# Side-chain replacements in a minibinder against bacterial ribonuclease VapC

Target, VapC: MKIGDAFQGINKVFLDTSPVIYYVEATPGYAIVAQEVFKLLSQGSFEAVVSPVTLAECLVIPIRLGQAKSQQNFIDMLTNTDGISFVPITPAVSQEAALMRVRYGLKLPDALQVATALVAGCDAFLTNDAALQRVTELRIIVLGALEI

Starting binder, 93 residues: MREAVLRELLFLREEAREEVDGAARERALRIIDRALRILDELPDSGEESDSLIESLIIHFYYIYMAIRRYDGGNGDFSDAERYIDEIEARASQ

The two are predicted to dock like this:
């Protein structure tokens, strides 16, 4: 699917962990597609939402490797970028996560990500985990299925 | 940097052994062992060696995410496997 077609009519997008990592680290194989998607964000074509789970997952490897610059890059991006909202895990998010976990058999981190997207009113959910496509309450956009 | 990369690969190997089971565990361990072999065979220094070490660091994210998302069965190690294939191809040139 072309990137332009995938994001047409989309105003608010939840960012899962993998797309963020691939963009920040310029991961080979995904860097070009990730750059184009985040270019749309920087141009104001949509707003983005992330959660504390997104940030925590991004920081594991940099912390274990002692890479202070990489840690700061993720923190700055997720907490200090125009157009990206850092949405906390509230009681409402927690209740929705429990429902998503029961309904779709999601592991708790995935359930919290989906629940945050639903409570924040996201139109789409950007991930590289195709298994999340079983969640019918959201339009799931799989990064690896996108093309320039 | 080489020592930190080795330490992280050994850490991920132990996580895979503890958190993944069955045929999926064997697949995960093989992917990590391929990364360990590449690291062991790299020259101590050089522009190509440094570039491959950086690629191994990125590979940690694929391995980490695959282990973390593992919920039984076969898991999904396809990204980690594809990326280590790419690193091996570069190391063989």

The site on VapC combined a hydrophobic surface, including Ile21, Tyr22, Val60, Ile61 and Leu65, with charged residues such as Glu25, Glu57 and Arg64. The binder laid helix 3 across it, while helix 1 met target Arg64 and Leu65, and helix 4 met the target loop bearing Pro28 and Tyr30. All structures and effects on binding described here were computed, not measured in a laboratory.

1. Were the starting binder to take on Ile57Val and Arg68Ala, the predicted result would be a loss of binding. In helix 3, Ile57 had rested against target Leu65, and Arg68 had formed a salt bridge with target Glu57. The mutant could not be placed reliably on VapC. Either shortened side chain could have been responsible, and the starting design remained the current lead.

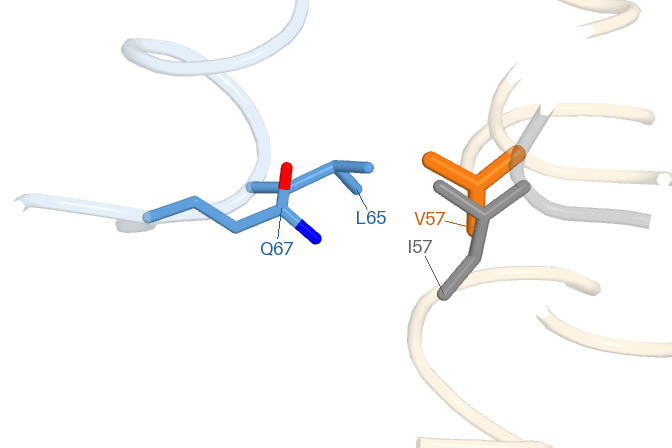
Binder Ile57Val near target Leu65 and Gln67, with the old side chain gray, the new one orange and target residues blue. The close-ups each come from a single predicted structure, whose polar contacts are dashed; the text follows the consensus of the predictions, so the two can differ.

2. Per the model, Tyr61Ile with Arg82Val probably lowered affinity for the target. Binder Tyr61, in helix 3, had contacted target Ile21, Ile61 and Pro62 and hydrogen-bonded to Glu25, while binder Arg82, in helix 4, had hydrogen-bonded to target Tyr30. Neither aliphatic substitute could supply such bonds. The mutant had no dependable binding mode and was dropped.

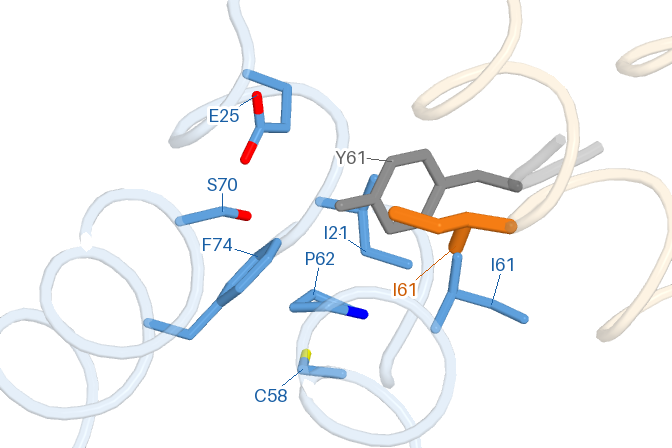
Binder Tyr61Ile among target residues including Ile21, Glu25, Ile61 and Pro62.

3. Modeling suggested that, upon Ile58Met, the binder gained affinity. This helix 3 position exchanged contact with target Thr27 for contact with Glu25 and Pro28, perhaps because unbranched methionine reached farther. Binder Tyr64 also came to lie against target Glu57 and hydrogen-bond to its backbone. The mutant became the current lead.

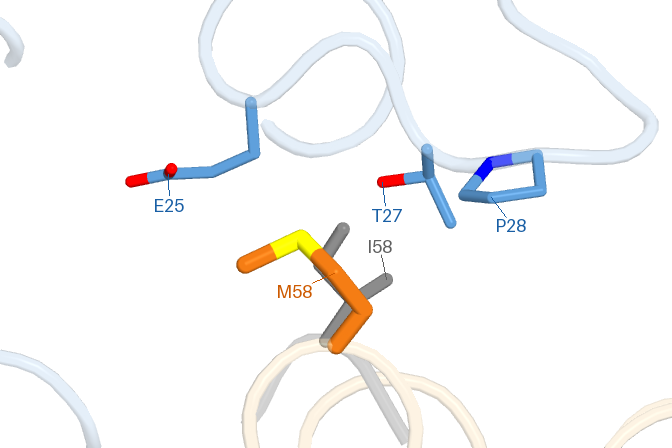
Binder Ile58Met beside target Glu25, Thr27 and Pro28.

4. Were the current lead to take on Phe11Ser and Arg68Thr, the expected result would be a large loss of binding. Phe11, in helix 1, had leaned on target Arg64, and binder Arg68 had paired with target Glu57 and Asp110. Small neutral side chains offered neither the ring's surface nor the positive charge, although their separate costs were unresolved. No credible complex emerged, and the lead stood.

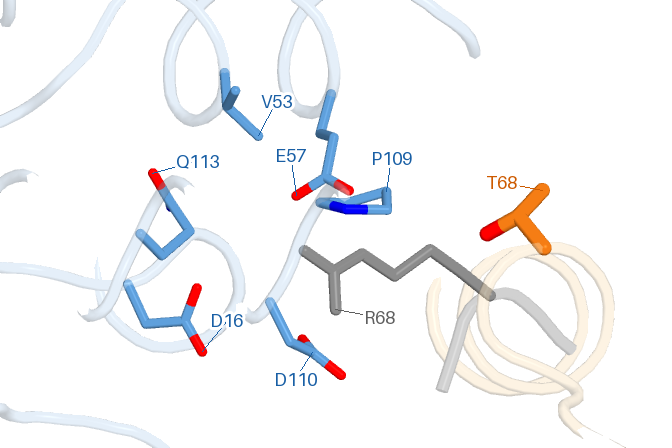
Binder Arg68Thr with target residues including Asp16, Glu57 and Asp110.

5. Per the model, Met58His with Tyr61Met lowered affinity sharply. Binder Met58 had touched target Glu25 and Pro28, and the binder's Tyr61 ring had sat among target Ile21, Glu25, Ile61 and Pro62. A flexible methionine may have filled that space poorly, but the histidine could also have contributed. The mutant's placement was uncertain, and neither replacement was kept.

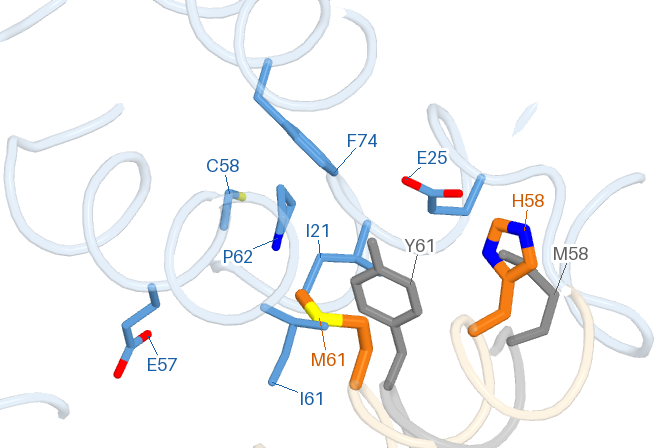
Binder Tyr61Met and Met58His with target residues including Ile21, Glu25, Ile61 and Pro62.

6. Modeling suggested that, upon Asp85Ala, the binder retained roughly the same affinity. Neither residue at this helix 4 position made persistent contact with VapC, which plausibly explained why removing the charge mattered little. The current lead kept Asp85.

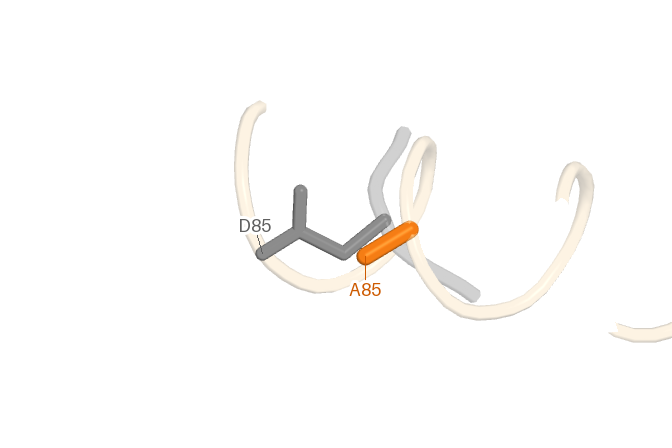
Binder Asp85Ala, with no target residue close enough to be drawn.

7. Were the current lead to take on Met65Leu and Arg69Glu, both in helix 3, the predicted result would be improved binding. Binder Met65 had contacted target Thr17 and Ile21, whereas the leucine met Ser18, Ile21 and Tyr22. At binder position 69, glutamate gave up a hydrogen bond to the target Asn128 backbone and placed a negative charge beside target Asp129. Elsewhere, binder Arg68 gained a salt bridge to target Asp16, and binder Tyr61 lost contact with target Pro62. The new packing and ion pair may have outweighed the repulsion. Both replacements were carried forward.

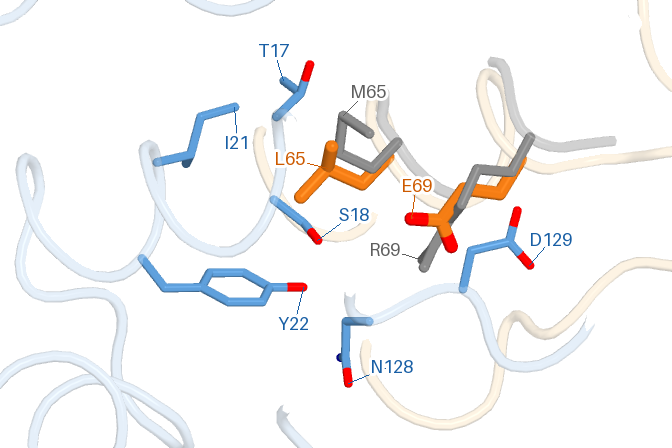
Binder Met65Leu and Arg69Glu with target Thr17, Ser18, Ile21, Tyr22, Asn128 and Asp129.

8. Per the model, Phe60Thr with Glu69Gln probably boosted affinity. Glutamine stayed against target Asp129 without the like charge. Binder Phe60, in helix 3, had covered target Ile61 and Leu65, while threonine only grazed the former. However, binder Ala4 and Ile57 now reached target Leu65, and binder Glu8 reached target Ile61. Relief of repulsion, closer seating of the helices, or both could have accounted for the gain. This mutant became the current lead.

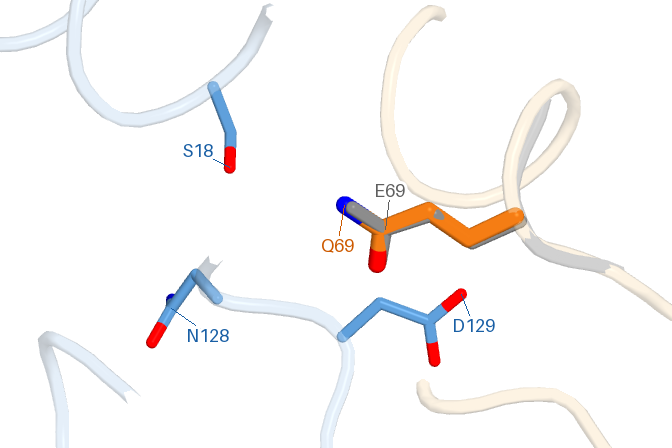
Binder Glu69Gln near target Ser18, Asn128 and Asp129.

9. Modeling suggested that, upon Tyr64Asn and Asp71Glu, the binder lost much of its affinity. Tyr64, in helix 3, had lain along target Glu57, Val60 and Ile61 and hydrogen-bonded to the Glu57 backbone. Binder loop residue Asp71 had formed a salt bridge with target Arg134. Removing the ring was chemically more drastic than lengthening the acid, but this pair did not separate the two. The mutant found no well-defined position and was discarded.

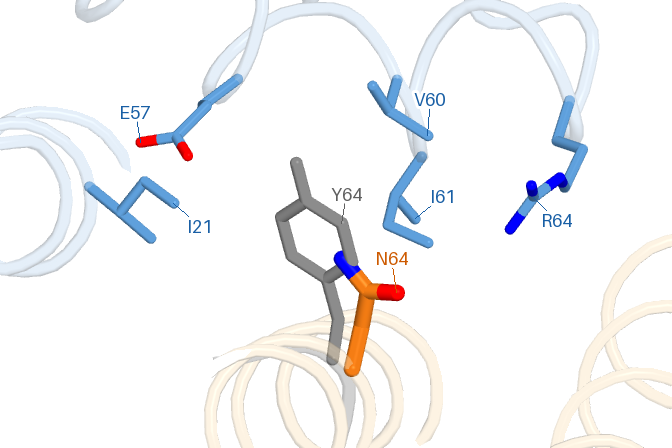
Binder Tyr64Asn with target residues including Glu57, Val60 and Ile61.

10. Were the current lead to take on Glu8Lys and Ile67Tyr, the computed result would be a severe loss of binding. Glu8, in helix 1, had contacted target Ile61 and Leu65 and paired with Arg64, while Ile67, in helix 3, had merely brushed target Lys107. Lysine might have repelled the target arginine, or tyrosine might have crowded its surroundings, but no trustworthy complex was available to decide. The lead was unchanged.

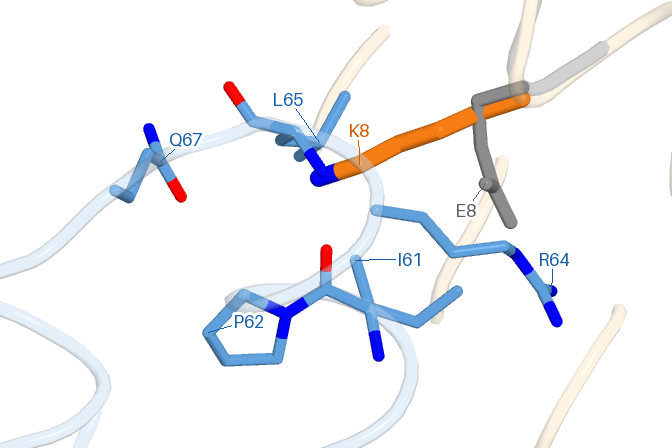
Binder Glu8Lys, laid onto the earlier design's pose, with target residues including Ile61, Arg64 and Leu65.

11. Per the model, Tyr61Glu with Tyr62Asn greatly lowered affinity. Binder Tyr61 had occupied the patch around target Ile21 and Ile61, and its helix 3 neighbor Tyr62 had met target Thr27 and Tyr30 and hydrogen-bonded to the Pro28 backbone. Losing both rings and introducing an acid near target Glu25 were plausible causes. The mutant had no reliable docked position and was set aside.

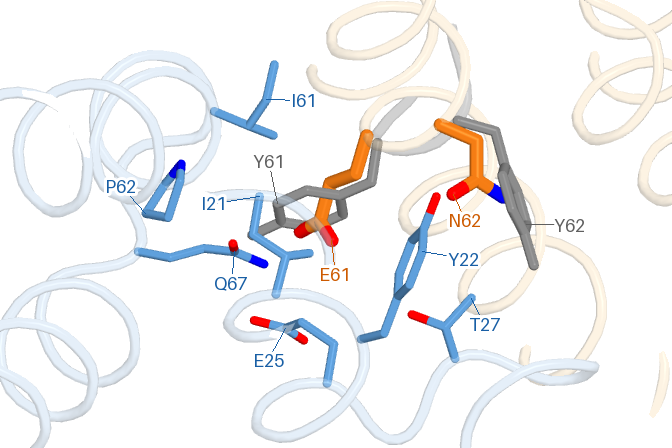
Binder Tyr61Glu and Tyr62Asn with target residues including Ile21, Tyr22, Glu25, Thr27 and Ile61.

12. Modeling suggested that, upon Ala24Gln and Leu42Ala, the binder essentially retained its affinity. Position 24 lay in helix 2 and position 42 in a loop, and neither engaged VapC consistently before or after replacement. They were not carried forward.

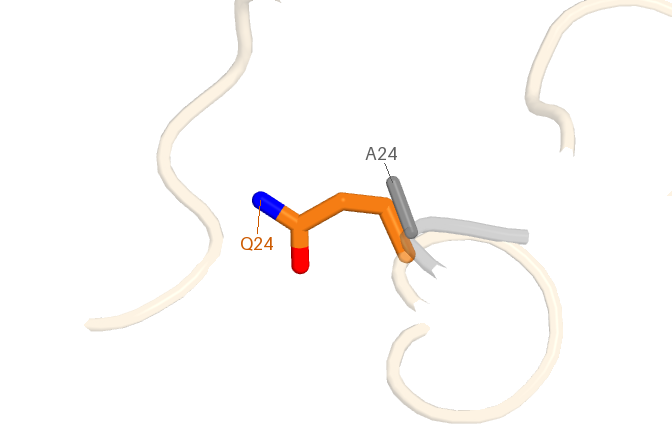
Binder Ala24Gln, with no target residue near enough to be shown.

13. Were the current lead to take on Tyr64Asn alone, the predicted result would be a large loss of binding. With binder Asp71 intact, the mutant still could not be positioned with confidence, so this replacement sufficed to produce the kind of loss seen in mutant 9. Asparagine was presumably too short and polar to cover target Val60 and Ile61 while reaching the Glu57 backbone. The lead kept its tyrosine.

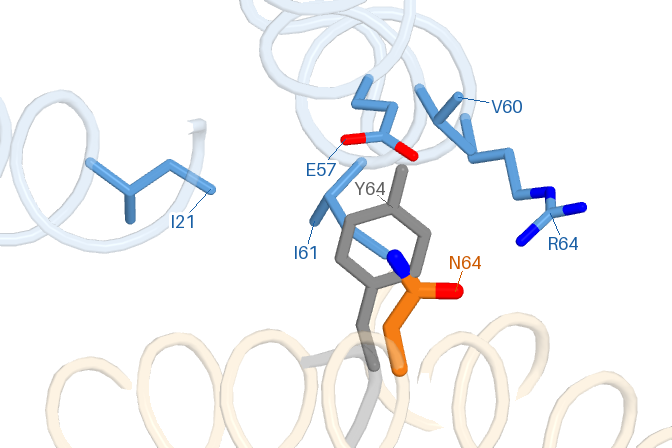
Binder Tyr64Asn beside target Ile21, Glu57, Val60, Ile61 and Arg64.

14. Per the model, Leu42Met with Met58Ser probably boosted affinity. Binder loop position 42 still had no lasting contact with VapC. Serine only skimmed target Pro28, against which binder Met58 had rested, and binder Tyr61 lost its hydrogen bond to target Glu25. These contacts did not explain the gain. Both replacements entered the current lead.

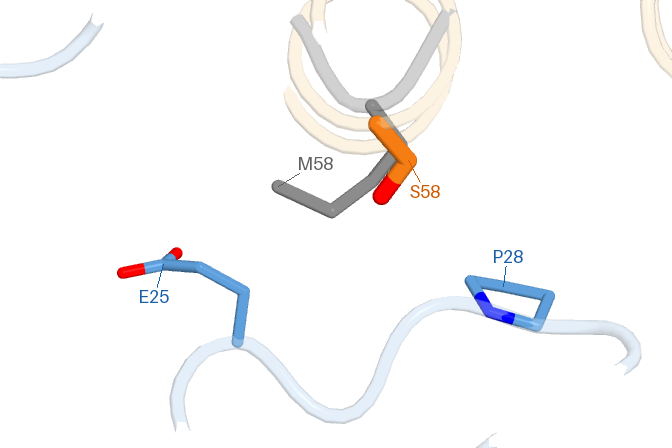
Binder Met58Ser near target Glu25 and Pro28.

15. Modeling suggested that, upon Glu8Ala and Asp85Ala, the binder retained about the same affinity. Alanine at position 8 kept contact with target Leu65 but lost Ile61 and the Arg64 salt bridge, while binder position 85 stayed out of contact. Binder Phe11 now met target Val60, and binder Leu12 and Thr60 settled against target Ile61, possibly compensating. The salt bridge thus appeared dispensable, suggesting that its loss alone did not explain mutant 10. The lead stood.

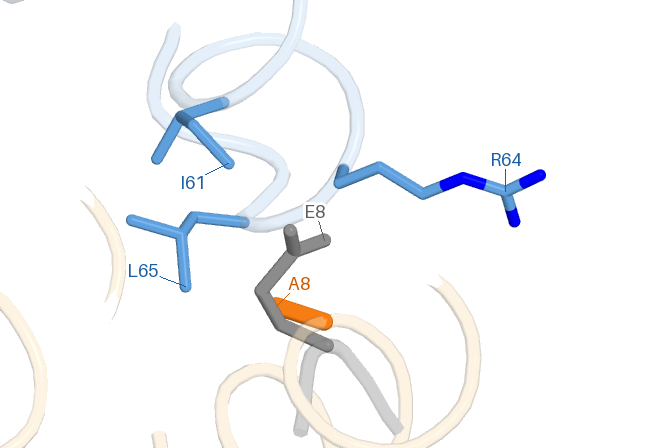
Binder Glu8Ala with target Ile61, Arg64 and Leu65.

16. Were the current lead to take on Tyr62Ile and Tyr64Leu, the expected result would be a steep loss of binding. The isoleucine kept contact with target Thr27 but lost Tyr22, Tyr30 and the hydrogen bond to the Pro28 backbone. The leucine kept target Val60 and Ile61 but neither touched nor bonded to Glu57. Although binder Leu65 gained contact with target Thr17, hydrophobicity alone apparently could not substitute for this pair of tyrosines. Neither replacement was kept.

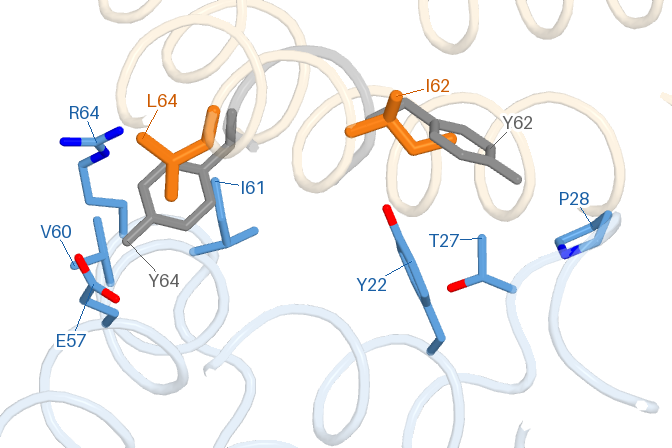
Binder Tyr64Leu and Tyr62Ile with target residues including Tyr22, Thr27, Pro28, Glu57, Val60 and Ile61.

The best design overall was mutant 14, which differed from the start by Leu42Met, Ile58Ser, Phe60Thr, Met65Leu and Arg69Gln. Its interface was modeled with confidence, and its predicted binding was far better than that of the starting binder.

Final binder: MREAVLRELLFLREEAREEVDGAARERALRIIDRALRILDEMPDSGEESDSLIESLISHTYYIYLAIRQYDGGNGDFSDAERYIDEIEARASQ

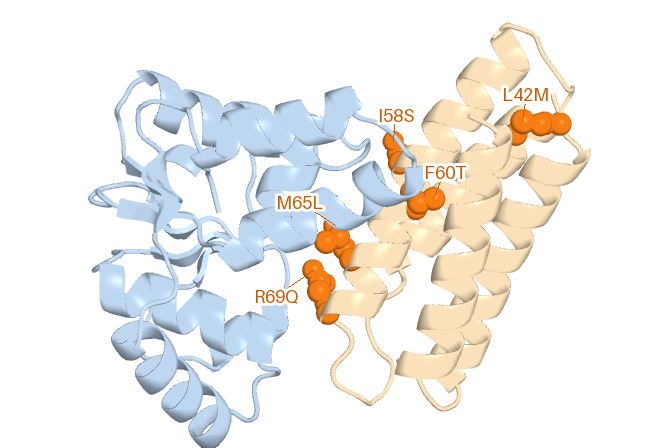
The whole final complex, with the target pale blue, the binder pale orange and side chains that differ from the start as orange spheres.

The predictions favored an interface carried by the tyrosines of binder helix 3. The evidence was clearest for Tyr64, which covered target Val60 and Ile61 and hydrogen-bonded to the Glu57 backbone. Binder Tyr61, against target Ile21 and Ile61, and binder Tyr62, against target Tyr22 and Tyr30, also appeared important, as did the positive charge of binder Arg68 near target Glu57 and Asp110. These three were replaced only in double mutants.

Around that core, paired replacements favored a binder with leucine at 65 against target Ile21 and Tyr22, neutral glutamine at 69 beside target Asp129, and small polar residues at 58 and 60. Binder positions 24, 42 and 85 tolerated the changes tried, and position 8 accepted alanine. The predictions argued against exchanging the core tyrosines for aliphatic or short polar residues, removing Arg68, or combining a lysine facing target Arg64 with a bulky ring at binder position 67.